User: The target is a DUF86 domain-containing protein: MNRSDLERLRDAREYVKYAIQDAGGLSAKALAQARQPQHATLFDLVVIGETLNKVSAELKAAAPSLPWKAVTNLRNIIVHSYWLIDLEIVAAVIEKDLDPLLAELTKLIEFVERTGK

The starting nanobody, numbered sequentially along its chain, is: QVQLVESGGGLVQAGGSLKVSCAASGRTFGFYAMAWFRQAPGKEREFVSGINVDGSTNYADSVKGRFTISRDNTKNTVSLQMDSLKPEDTAVYYCAAVVSLFKIPITEDRFDYWGQGTQVTVSS

Reply: The structures and binding effects here, however believable, are computed rather than measured.

User: What does T28I+Y32R+F102R+Y113W do to the nanobody?

Reply: Thr28 touches target Asp86 and Ile89, Tyr32 also meets Ile89, Phe102 lies against target Pro67, Asp97, Pro100 and Leu101, and Tyr113 hydrogen-bonds to target Glu88. Predicted affinity is much lower, so the starting design remains the template. No reliable pose emerges, but charged arginines may suit these largely nonpolar patches poorly.

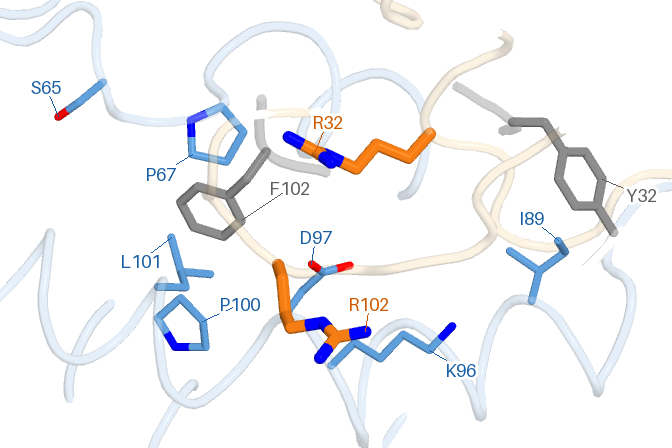
F102R and Y32R overlaid on the template pose, with old side chains gray, new ones orange, and target residues including Pro67 and Ile89 blue. The close-ups each come from a single predicted structure, whose polar contacts are dashed; some don't hold up in repeat predictions, and the text doesn't count them.

User: And V99Y+F102M?

Reply: In CDR3, Val99 touches target Ile89 and Ala92, while Phe102 meets the two target prolines. The variant is a poorer predicted binder. Its placement is uncertain, so contacts cannot explain why.

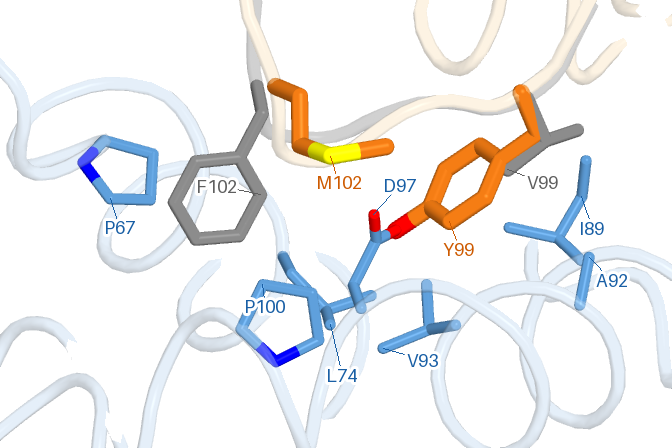
F102M and V99Y overlaid on the template pose, near target Pro67, Ile89 and Pro100.

User: What about T28D+L101Q+D112N+Y113I?

Reply: Binder Leu101 sits among target Pro67, Ala70, Val93 and Asp97, Asp112 forms a salt bridge with target Lys96, and Thr28 and Tyr113 reach target Asp86, Glu88 and Ile89 between them. These changes are predicted to weaken binding greatly. There is no dependable pose, though polar glutamine in leucine's greasy niche is one plausible cause.

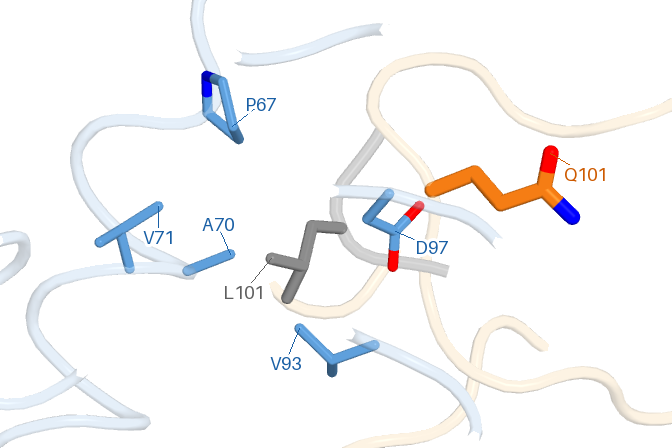
L101Q overlaid on the template pose, among target Pro67, Ala70 and Val93.

User: How does Y32L+D54E+L101G+Y113N fare?

Reply: Binder Leu101 fills that niche, Tyr32 and Tyr113 meet target Ile89 and Glu88, and Asp54 has no stable partner. Predicted affinity is far lower. The pose is unresolved, but glycine would probably leave the niche empty.

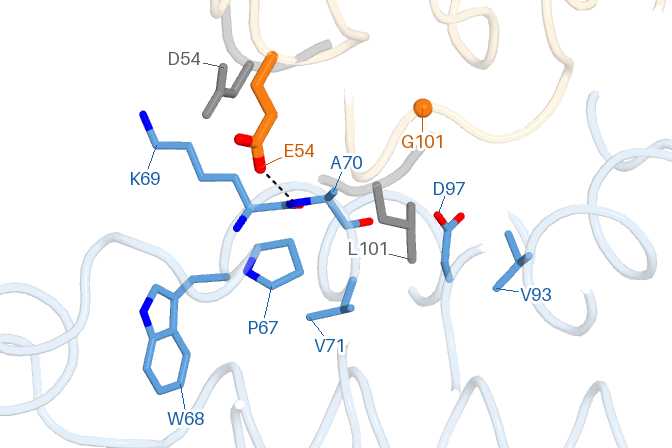
L101G and D54E with target Pro67, Trp68, Ala70 and Val93.

User: What happens with G30I+N52T+S56L+T107S?

Reply: None of the four original residues touches the target consistently. This is a better predicted binder and becomes the template. Ile30 in CDR1 reaches target Asn73, and Leu56 in CDR2 reaches target Pro64, while Thr52 and Ser107 make no lasting contact. Unchanged Val53 now meets target Ala70, and Asp54 touches target Pro67 and hydrogen-bonds to the target's Trp68 backbone. The broader interface likely helps, though no single change can be credited.

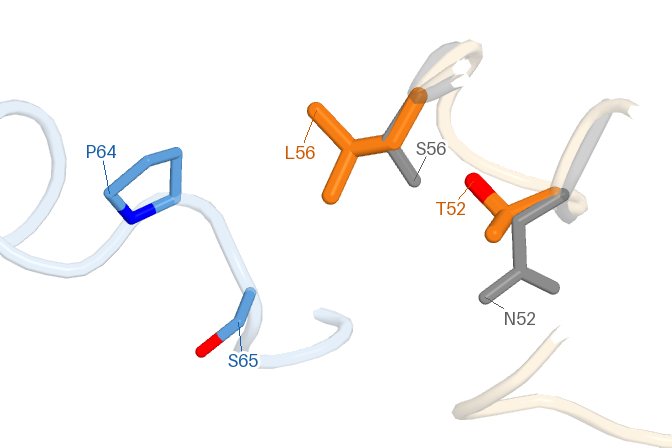
S56L and N52T near target Pro64 and Ser65, with the old binder overlaid on the new pose.

User: And Y32R+L56K+V99Y+S100L on that template?

Reply: Tyr32 and Val99 share target Ile89, Leu56 touches target Pro64, and Ser100 grazes target Asp97. Predicted affinity is lower, and the template stays. Lys56 hydrogen-bonds to the Pro64 backbone, Tyr99 adds target Glu88, and Leu100 makes only glancing contact. Arg32 loses Ile89, Val53 loses target Ala70, and Asp54 loses its bonds to the target backbone, which together may outweigh the gains.

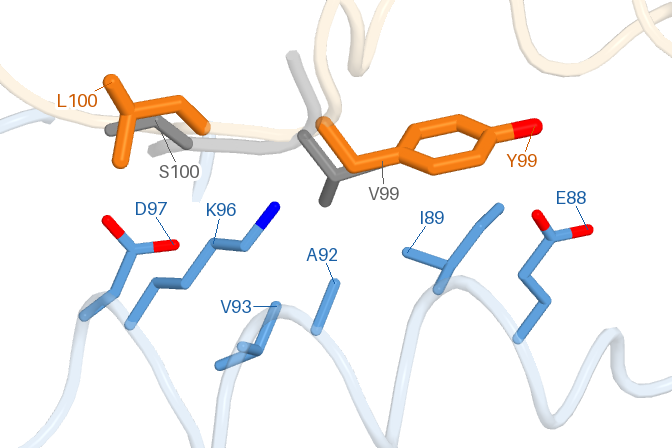
V99Y and S100L beside target Glu88, Ile89, Lys96 and Asp97.

User: What does V53P+F102M do?

Reply: Val53 rests on target Ala70, and Phe102 on target Leu66, Pro67, Pro100 and Glu104. The pair is predicted to strengthen binding greatly, making this the template. Met102 keeps those partners and adds target Leu101 and a backbone hydrogen bond to target Asp97. Lys103 gains target Pro100, while Pro53 only brushes Ala70. Proline may stiffen CDR2 and flexible methionine may fit more closely, but their effects are not separated, and F102M earlier appeared in a poorer variant.

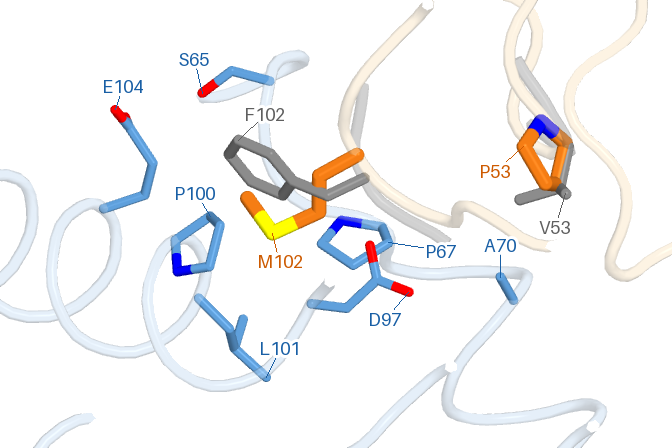
F102M and V53P with target Pro67, Ala70, Asp97 and Pro100.

User: How about I30F+P53G+L56F+V99P?

Reply: In order, the old residues touch target Asn73, Ala70 (lightly), Pro64 with Ser65, and Ile89 with Ala92. The result is a poorer predicted binder and is set aside. Phe30 shifts to target Lys69 and Ala70, Gly53 and Phe56 lack stable contacts, and binder Leu101 loses target Pro67, although Pro99 keeps valine's partners. A looser CDR2 could be responsible.

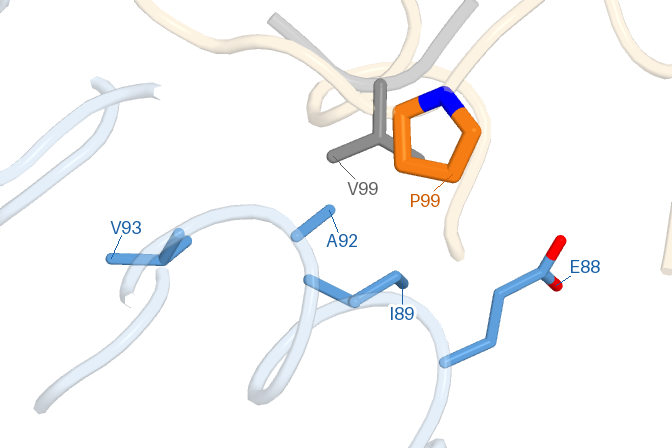
V99P beside target Glu88, Ile89 and Ala92.

User: And V99A+L101W?

Reply: Val99 covers target Ile89 and Ala92, and binder Leu101 occupies its niche by target Val93. Predicted affinity is much lower. Trp101 additionally reaches target Val71 and Leu74, while Ala99 trades valine's packing for a backbone hydrogen bond to target Lys96. Extra contacts need not mean a better fit: tryptophan may crowd the niche, or alanine may leave a gap.

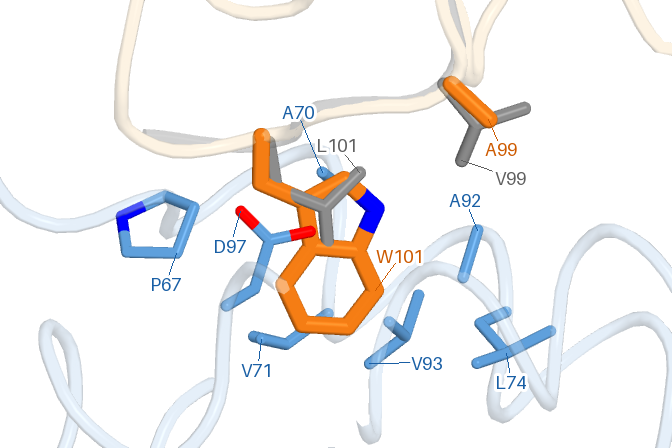
L101W and V99A among target Ala70, Val71, Leu74 and Ala92.

User: What follows from F31N+D112Y?

Reply: Phe31 in CDR1 spans target Asn73, Leu74, Ile77 and Ile89, whereas Asp112 now only skims target Lys96. The changes are predicted to weaken binding sharply. Asn31 retains just Ile89, and Tyr112 hardly engages. Uncovering the hydrophobic patch beneath the ring is the likely cost.

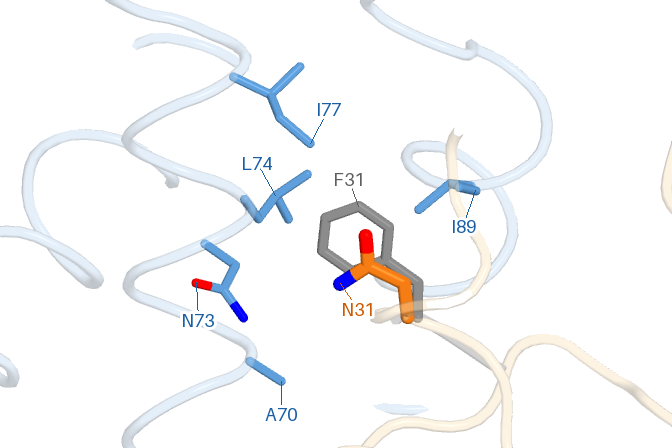
F31N facing target Asn73, Leu74, Ile77 and Ile89.

User: What about V99Y+E108P?

Reply: Val99 contacts target Ile89 and Ala92, and Glu108 has no regular partner. Predicted affinity is about the same, so the template stands. Tyr99 adds target Glu88 and hydrogen bonds to target Asp86 and Lys96, while Pro108 stays clear. Tyr32 loses Ile89, perhaps cancelling the gain.

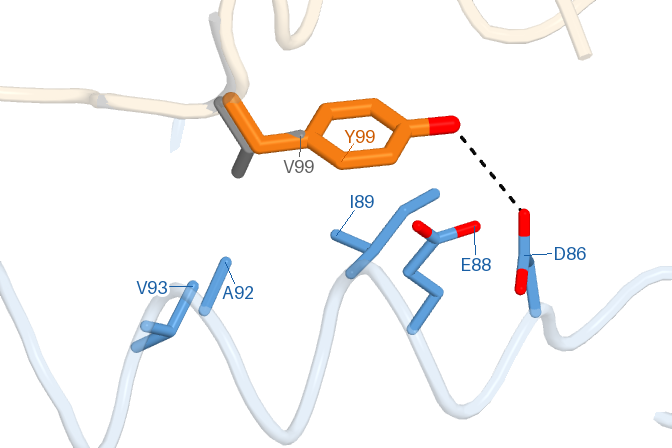
V99Y near target Asp86, Glu88, Ile89 and Ala92.

User: And R27Y+Y32L+P53E+D54S?

Reply: Arg27 touches target Leu84, Tyr32 meets target Ile89, and Pro53 grazes target Ala70. Asp54 hydrogen-bonds to the target backbone at Trp68, Lys69 and Ala70. This is a far poorer predicted binder. It cannot be placed reliably, but serine probably cannot replace a carboxylate that accepts several backbone hydrogen bonds at the start of a helix.

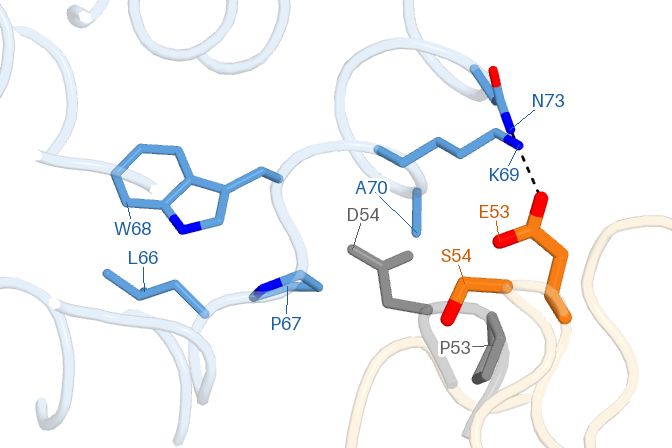
D54S and P53E beside target Trp68, Lys69 and Ala70.

User: How does D54V+V99Q compare?

Reply: Asp54 holds that same backbone stretch, and Val99 sits on target Ile89 and Ala92. Predicted affinity is far lower, with no trustworthy pose. Valine's side chain cannot hydrogen-bond, which may explain the drop, though Gln99 could contribute.

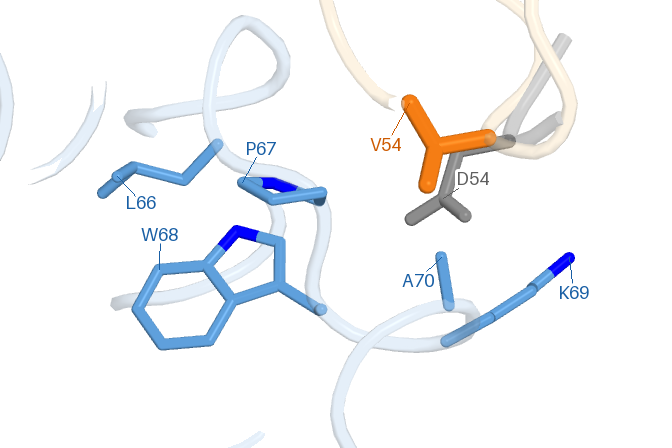
D54V overlaid on the template pose, by target Trp68, Lys69 and Ala70.

User: What does V99Y+K103T do?

Reply: Val99 meets target Ile89 and Ala92, and Lys103 leans on target Pro100. Predicted binding is essentially unchanged, and the template is kept. Tyr99 again gains its polar contacts as Tyr32 loses Ile89. Thr103 leaves Pro100, suggesting that contact matters little.

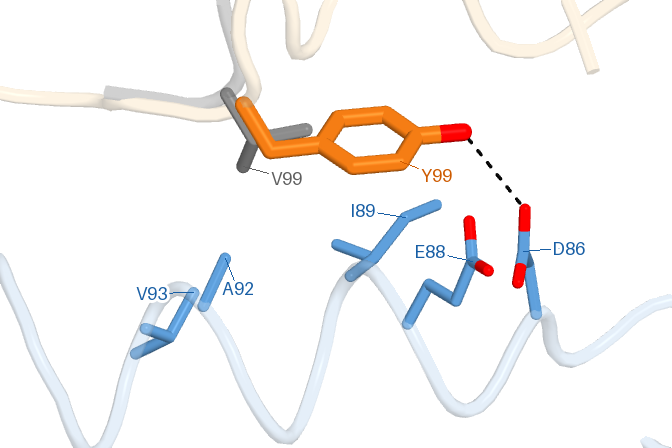
V99Y with target Asp86, Glu88, Ile89 and Ala92.

User: And F31S+S100A?

Reply: Phe31 covers the patch around target Leu74 and Ile77, and Ser100 brushes target Asp97. The variant is a much poorer predicted binder. Ala100 still brushes Asp97, but Ser31 keeps only target Ile89, and Tyr32 and Lys103 lose their contacts. Removing the ring again seems the main cause.

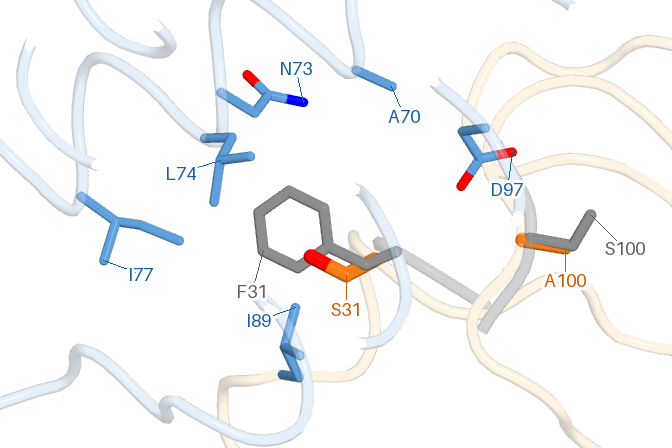
F31S and S100A with target Leu74, Ile77, Ile89 and Asp97.

User: What about T28Y+D54A+V99Y+K103V?

Reply: Thr28 and Val99 touch target Ile89, Asp54 bonds to the target backbone, and Lys103 meets target Pro100. The set is predicted to weaken binding greatly, and no clear pose forms. Since changes at 99 and 103 are tolerated on this template, suspicion falls on losing Asp54, or possibly on bulky Tyr28.

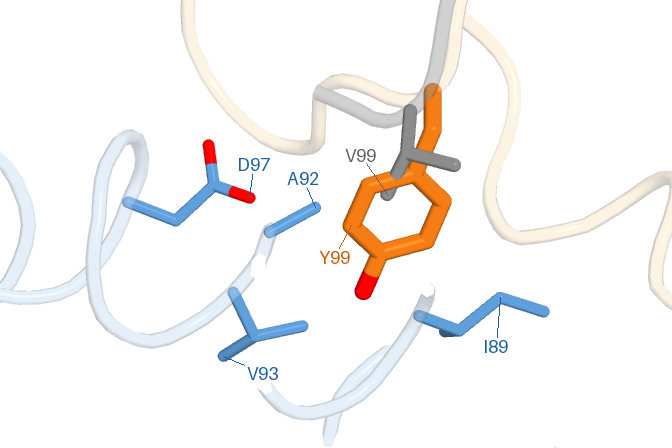
V99Y near target Ile89, Ala92, Val93 and Asp97.

User: Which design is best overall, and what does this target want?

Reply: G30I+N52T+V53P+S56L+F102M+T107S is best, with much higher predicted affinity than the start: QVQLVESGGGLVQAGGSLKVSCAASGRTFIFYAMAWFRQAPGKEREFVSGITPDGLTNYADSVKGRFTISRDNTKNTVSLQMDSLKPEDTAVYYCAAVVSLMKIPISEDRFDYWGQGTQVTVSS

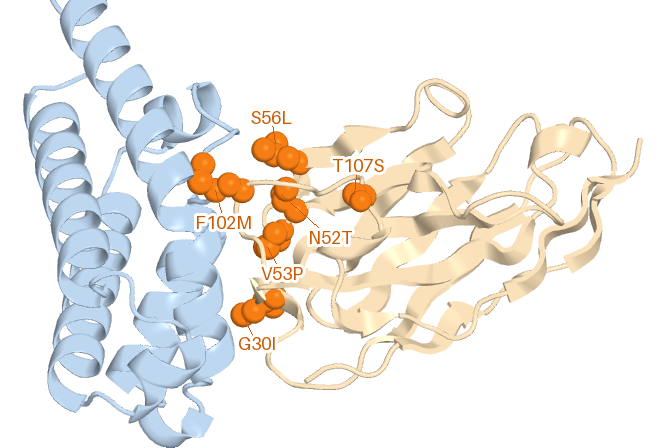
The whole final complex, with the target pale blue, the binder pale orange and changed side chains as orange spheres.

The predictions favor three apparent binder anchors, each inferred from combined changes: aromatic Phe31 on target Leu74, Ile77 and Ile89; the Asp54 carboxylate against the target backbone from Trp68 to Ala70; and medium-sized, hydrophobic Leu101 among target Pro67, Ala70 and Val93. Around them, they favor aliphatic side chains at binder positions 30 and 56, and Pro53 together with Met102. Position 99 accepts valine or tyrosine in this design, and 103 and 108 appear tolerant. They disfavor small polar residues at 31, replacing aspartate at 54, and glycine, glutamine or tryptophan at 101.